# Side-chain swaps in a minibinder for a tautomerase-like protein

The target is a 4-oxalocrotonate tautomerase-like domain-containing protein from Alphaproteobacteria.

Target sequence: MPYIEVLAPPVSPTGKAALAKSVTEGLISAFGVGPETITLFFLPVAPGDYAHAGEMGSAQTSQRILLKVHAYRRSEAQRRAAAVALTQGVCAAYGVPGADVAVYFLDREKDEVAHDSRLASDTKDA

Starting binder: SYRDEFRAFKSLPDAEKQAIELGKAYGIELDPKEAESPEQYARMLFIIFRALLAMQGLTLADAQ

Here is the predicted structure of the unmutated complex.
């Protein structure tokens, strides 16, 4: 189920592929999920669509990057392991320091997730 | 591959101790009771160790 939104400046196809691999491998290890459950979206943010500390990104030399990780609840240790791995993946793919990377974990309940018109809570055979 | 790297990690002398020590140097500690199994705890340590080595320009091969 994990869905990851990457809010970041545009990056090369090679950089995207590298981050997709790093995120997938990080979440397999930290969250104990299979690769088939992990979906990543790149949401490019131009300097004109970004602001920090009240200043537009076009007036800044760097841009913060946000990963939003939607997943069922995990332990603090699992989230800590994921945060380290995902931050390094972004640093490598985007050439930014870790201080520019934020990872937000958004805990989802099964009645907040739907696939093929069915809530995850509607599946009873597990 | 990823699976090959985890196997290489498990083959390192004192792999989990090395990962714990490197993690502590970065202020990162994992409670093993918060892992779902000893296998997951090892995977959590592996991914942290790999990430912290990479931040120093190193790989698992460099840790052997």
């Amino acid at each position: 189920m994990p869905y990851i939104e990457v809010l970041a400046p545009p990056v090369s196809p090679t950089g995207k592929a590298a981050l997709a691999k790093s995120v997938t491998e990080g979440l397999i290890s930290a969250f104990g999920v299979g690769p088939e459950t992990i979906t990543l979206f790149f949401l490019p943010v131009a300097p004109g669509d970004y602001a920090h500390a009240g200043e537009m990104g076009s007036a800044q030399t760097s841009q913060r990057i946000l990963l939003k990780v939607h997943a069922y609840r995990r332990s603090e240790a699992q989230r800590r392991a994921a945060a380290v791995a995902l931050t390094q993946g972004v640093c490598a793919a985007y050439g930014v320091p870790g201080a520019d990377v934020a990872v937000y974990f958004l805990d989802r309940e099964k009645d907040e997730v739907a696939h093929d018109s069915r809530l995850a809570s509607d599946t009873k055979d597990a | 591959s990823y699976r090959d790297e985890f196997r290489a990690f498990k083959s390192l002398p004192d792999a989990e101790k090395q990962a714990i020590e490197l993690g502590k140097a970065y202020g990162i500690e994992l409670d093993p009771k918060e892992a779902e199994s000893p296998e997951q705890y090892a995977r959590m340590l592996f991914i942290i160790f790999r990430a912290l080595l990479a931040m120093q320009g190193l790989t698992l091969a460099d840790a052997q």

Every structure and every verdict on binding here comes from computation, not measurement.

## Helix 3 and the loop before it

Problem: If I introduce Q40S, does predicted binding go down?

Solution: Yes, it drops sharply. Binder Gln40, on helix 3, lightly brushes the target's Ser29 to Gly32 and Gln78. With serine, the binder cannot be placed reliably, so glutamine's reach may matter even at this light contact.

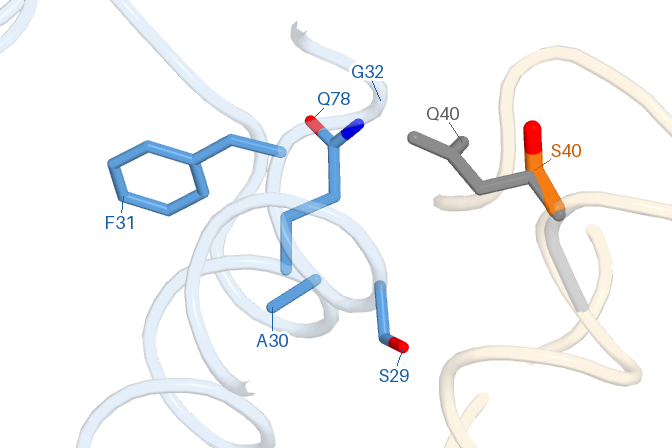
Q40S overlaid on the earlier pose, with the old side chain gray, the new one orange, and target Ser29 to Gly32 and Gln78 blue. Only one of the repeated predictions is pictured each time, with dashes for its possible hydrogen bonds; only those that persist from model to model count as bonds in the text.

Problem: Suppose E34H were introduced. What would happen to binding?

Solution: It is predicted to weaken greatly. The binder's loop residue Glu34 hydrogen-bonds to the backbone of target Glu76 and Ala77, while its own backbone bonds to Ser75. Histidine leaves no dependable binding mode, perhaps because it cannot replace the carboxylate's bonds.

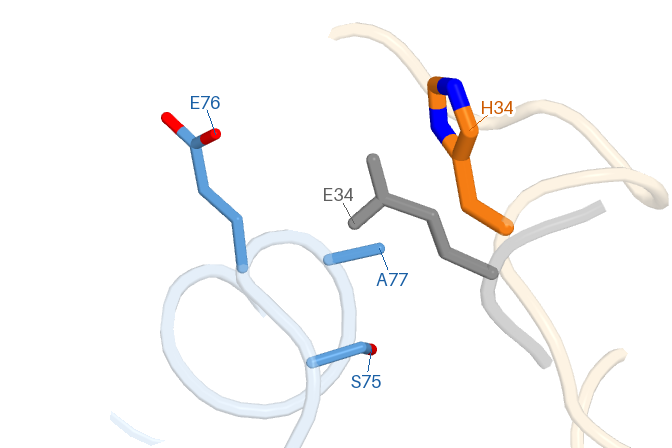
E34H overlaid on the earlier pose, beside target Ser75, Glu76 and Ala77.

Problem: What does I48R do to the predicted strength of the complex?

Solution: It weakens it severely. Binder Ile48, on helix 3, rests against target Ala81 and Val84. Arginine leaves the docking uncertain, plausibly because a long, charged side chain suits this nonpolar patch poorly.

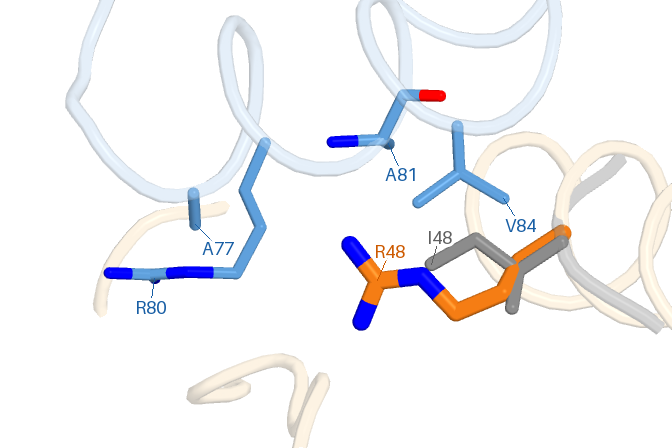
I48R overlaid on the earlier pose, near target Ala77, Arg80, Ala81 and Val84.

## Around the target's Glu25 and Ser29

Problem: Does the variant with D4A and R50K bind less or more avidly than the running best?

Solution: More avidly, in the prediction, and both swaps carry forward. Binder position 4, on helix 1, has no lasting target contact either way, and Lys50 on helix 3 keeps arginine's salt bridge to target Glu25. Binder Tyr2 loses a hydrogen bond to that glutamate's backbone, and binder Glu5 now sits near its like charge. These contacts do not explain the gain, and neither swap can be credited alone.

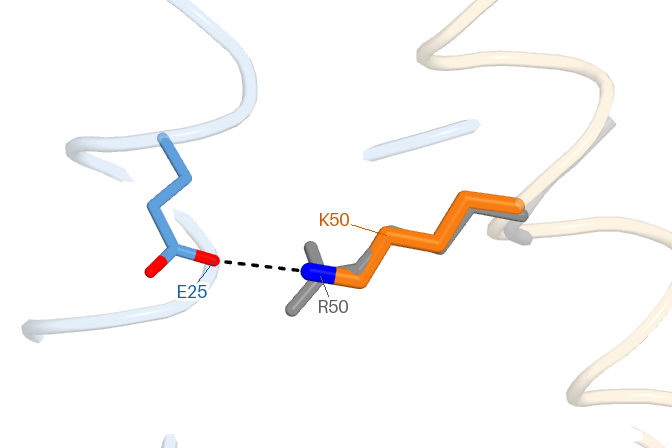
R50K beside target Glu25.

Problem: So if I introduce Y2H, does modelled binding go down?

Solution: Yes, steeply. Binder Tyr2, on helix 1, lies against target Glu25 and Ile28 and hydrogen-bonds to Ser29. Histidine yields no convincing complex, probably because its shorter side chain cannot do both jobs.

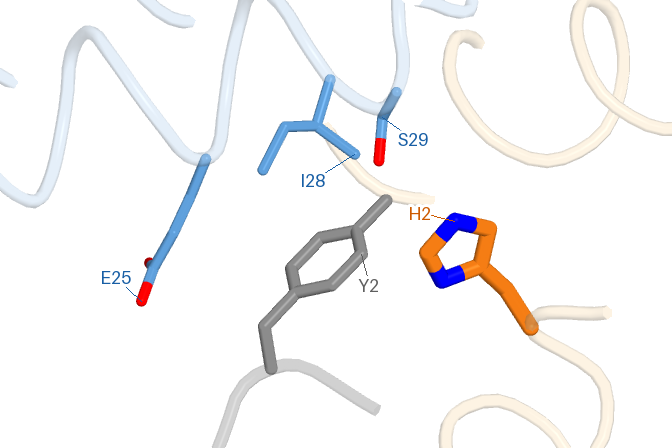
Y2H overlaid on the earlier pose, with target Glu25, Ile28 and Ser29.

Problem: Suppose the binder carried Q40T. How would it fare?

Solution: Its predicted binding would be far weaker. In the running best, Gln40 hydrogen-bonds to the backbone of target Ser29 and Ala30. Threonine, like serine, leaves the placement unresolved, suggesting that both are too short to reach that backbone.

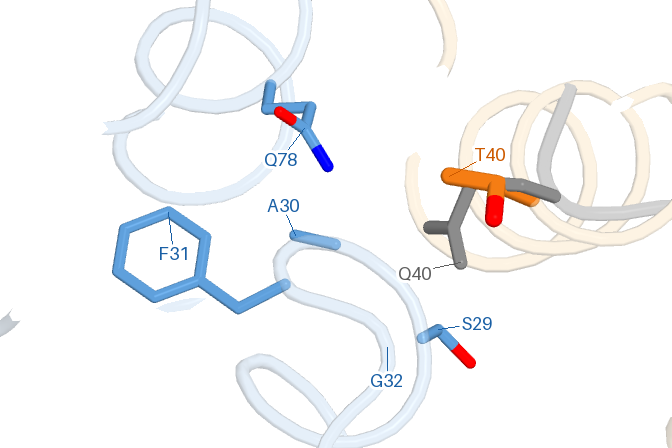
Q40T overlaid on the earlier pose, with target Ser29 to Gly32 and Gln78.

Problem: What do Y2L and Q40A together do to the complex?

Solution: They greatly reduce its computed strength, and no reliable arrangement emerges. Neither new side chain can make the hydrogen bonds that binder Tyr2 and Gln40 form around target Ser29, though the cost of each swap cannot be separated.

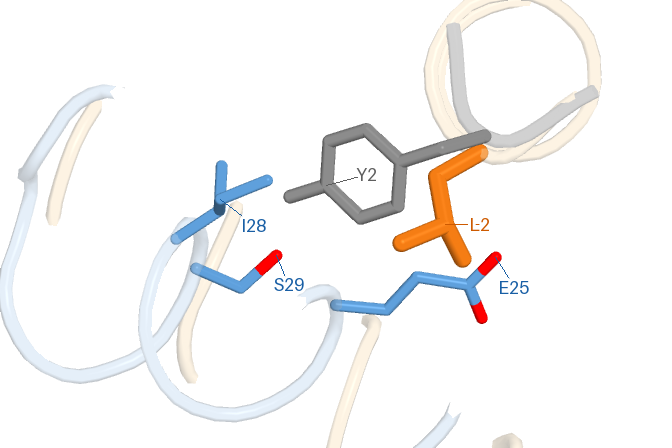
Y2L overlaid on the earlier pose, with target Glu25, Ile28 and Ser29.

## The periphery of the interface

Problem: Is the D31I variant expected to bind less or more avidly than the running best?

Solution: Far less avidly. The binder's loop residue Asp31 only grazes target Ala77, yet isoleucine leaves the docking in doubt. The contacts offer no explanation, although a branched, nonpolar residue might disturb the loop's shape.

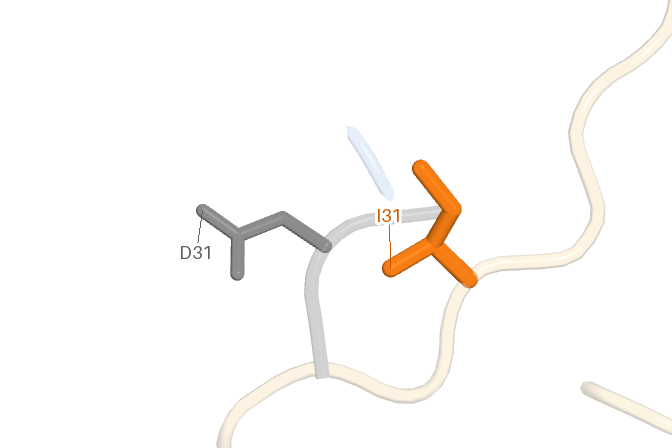
D31I overlaid on the earlier pose, with no target residue close enough to draw.

Problem: If I introduce R7E, does predicted binding go down?

Solution: No, it goes up, and the swap joins the running best. Neither arginine nor glutamate at this helix 1 position keeps contact with the target. Any benefit is presumably indirect, perhaps through the binder's charge balance.

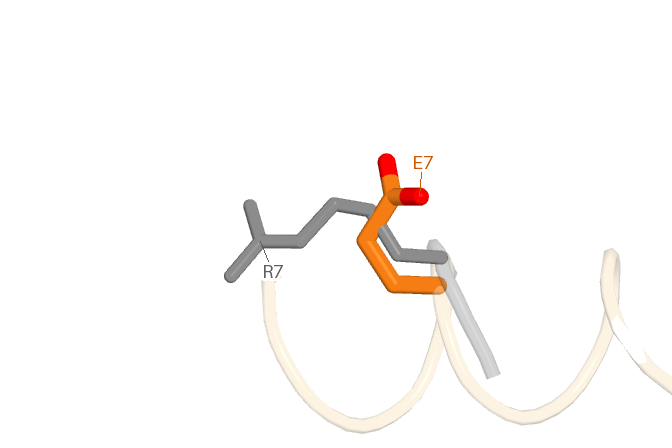
R7E, with no target residue close enough to draw.

Problem: Suppose A54S were introduced. What would happen to binding?

Solution: It is predicted to fall a long way. Binder Ala54, on helix 3, touches target Gln88. Serine keeps that contact and adds a hydrogen bond, while binder Glu29 loses its backbone bond to target Arg80. The new bond may not repay that loss and the cost of taking a hydroxyl out of water.

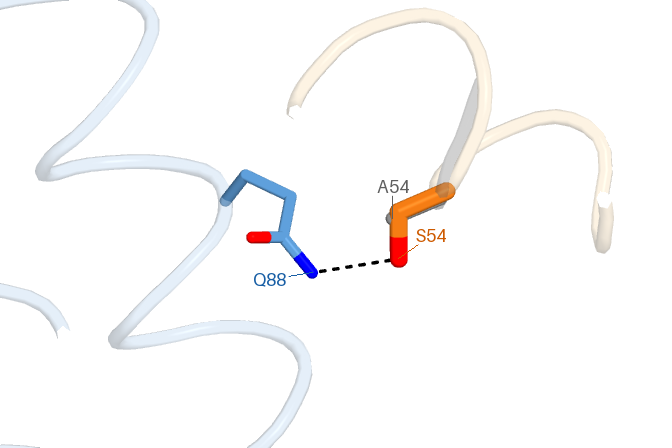
A54S beside target Gln88.

## The nonpolar face of helix 3

Problem: What do D31S and I47M do to the modelled strength of the complex?

Solution: They weaken it drastically, leaving no trustworthy fit. In the running best, Ile47 nestles against target Gly26, Ser29 and Ala85, while Asp31 skims Ala77. Flexible methionine may fit poorly, the loop may need its aspartate, or both.

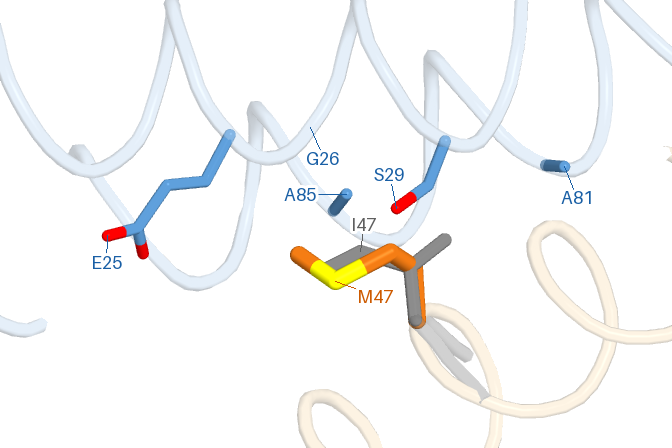
I47M among target Glu25, Gly26, Ser29, Ala81 and Ala85.

Problem: Does the I47L variant bind less or more avidly than the running best?

Solution: Much less avidly, by prediction. Leucine keeps isoleucine's partners and adds target Ala30 and Ala81, and binder Gln40 gains a hydrogen bond to Gln78. However, binder Lys50 loses its salt bridge to target Glu25, and Tyr2 loses touch with target Ile28. The different branching may shift the binder away from these partners.

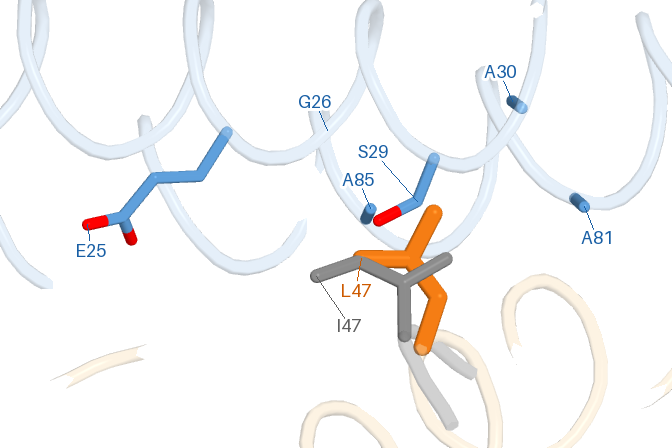
I47L among target Glu25, Gly26, Ser29, Ala30, Ala81 and Ala85.

Problem: So if I introduce E34D and M44F, does computed binding go down?

Solution: Yes, heavily. Binder Phe44 keeps methionine's contacts with target Ala77, Gln78 and Ala81 and adds Ala30. But the shorter Asp34 loses glutamate's hydrogen bonds, and binder Glu29 and Leu30 lose their hold on target Arg80. A loosened loop may be responsible, though either swap could contribute.

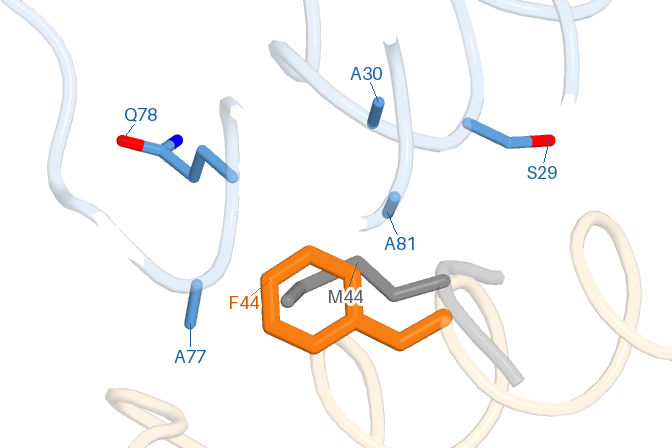
M44F among target Ser29, Ala30, Ala77, Gln78 and Ala81.

Problem: Suppose the binder carried A51V. How would binding respond?

Solution: It is expected to weaken greatly. Binder Ala51 fits against target Val84 and Gln88, whereas valine meets Ala85 and Gln88. Binder Ile47, Leu52 and Ala54 all lose packing, as though the added bulk props the helices apart.

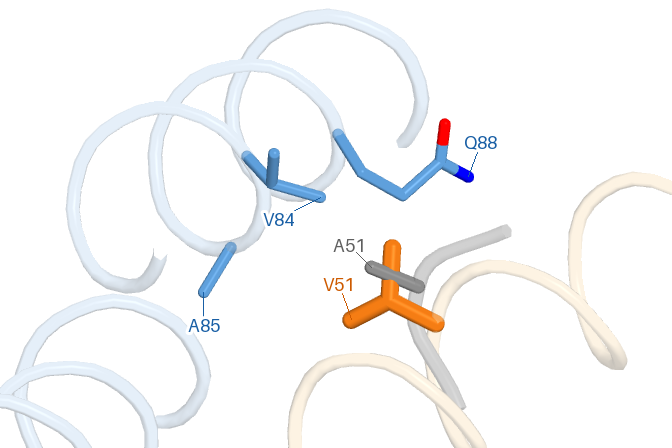
A51V beside target Val84, Ala85 and Gln88.

## Charged positions on helix 1 and the loop

Problem: What does R3E do to the predicted strength of the complex?

Solution: It strengthens it, and the swap is kept. Binder position 3 has no persistent target contact before or after, though binder Ile47 now also touches target Glu25. As with R7E, the effect is probably indirect.

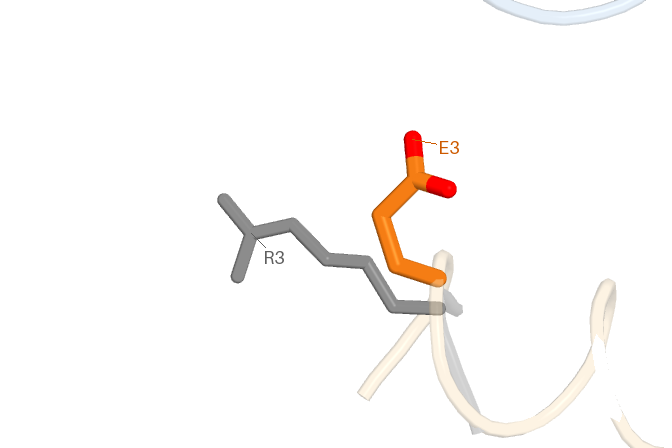
R3E, with no target residue close enough to draw.

Problem: Does the variant with E34D and A51S bind less or more avidly than the running best?

Solution: Far less avidly, as modelled. Binder Ser51 keeps alanine's contacts. Asp34 retains its backbone bond to target Ser75 but loses the bonds to Glu76 and Ala77, and binder Glu29 and Leu30 again lose contacts. Both E34D variants suggest that glutamate's length matters, but neither isolates it.

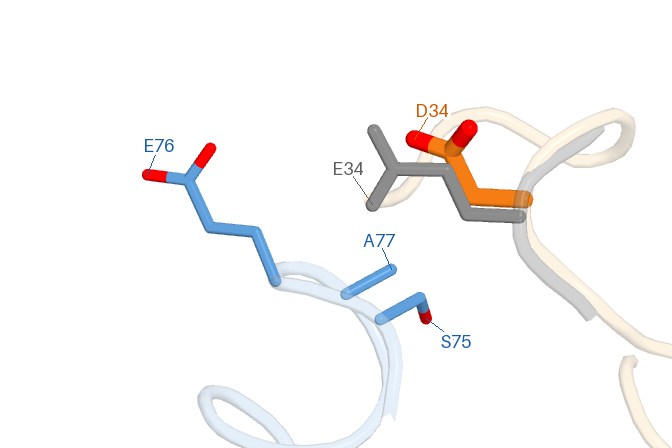
E34D beside target Ser75, Glu76 and Ala77.

Problem: If I introduce E5K, does predicted binding go down?

Solution: Yes, it drops sharply. Binder Glu5 sits near the like charge of target Glu25, and lysine turns that pairing into a salt bridge. The change looks favorable, so the contacts do not explain the result.

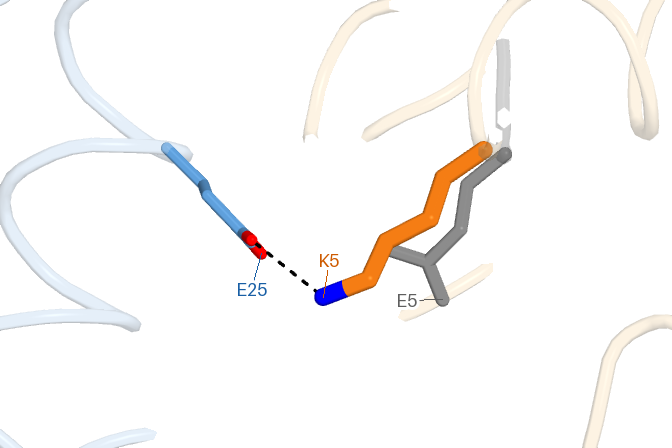
E5K beside target Glu25.

## What this target wants from a binder

The best design overall carries R3E, D4A, R7E and R50K. It is predicted to bind far better than the start, with a confidently modelled interface.

Final binder: SYEAEFEAFKSLPDAEKQAIELGKAYGIELDPKEAESPEQYARMLFIIFKALLAMQGLTLADAQ

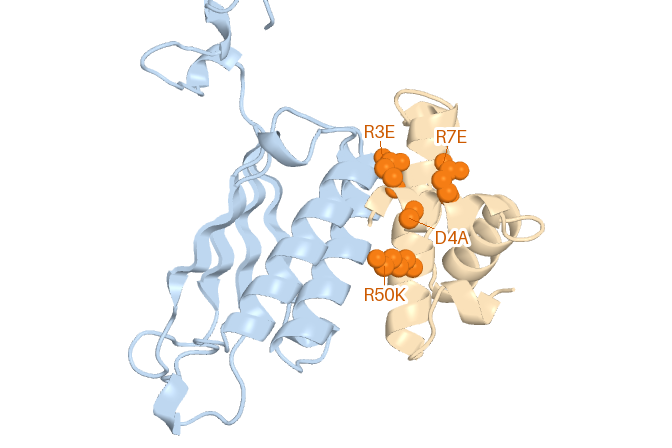
The final complex, with the target pale blue, the binder pale orange, and side chains that differ from the start as orange spheres.

The predictions favor a closely fitted nonpolar face on binder helix 3, set against the target helix bearing Ala81, Val84, Ala85 and Gln88. That means Met44, isoleucines at 47 and 48, and small alanines at 51 and 54. Binder Ile28, Leu30, Leu52 and Met55 add packing, though no variant changes them.

Around this face, they favor polar side chains with enough reach: binder Tyr2 for target Ser29, Gln40 for the backbone of Ser29 and Ala30, and Glu34 for the backbone of Glu76 and Ala77. A positive residue at binder position 50 pairs with target Glu25. Away from close contact, they prefer glutamate to arginine at binder positions 3 and 7, and keeping Asp31.

They disfavor shortening the polar anchors, putting arginine at 48, changing the branching at 47, adding bulk at 51 or adding a hydroxyl at 54. An extra contact is no guarantee, since A54S gains a hydrogen bond and E5K a salt bridge, yet both are predicted to bind far worse.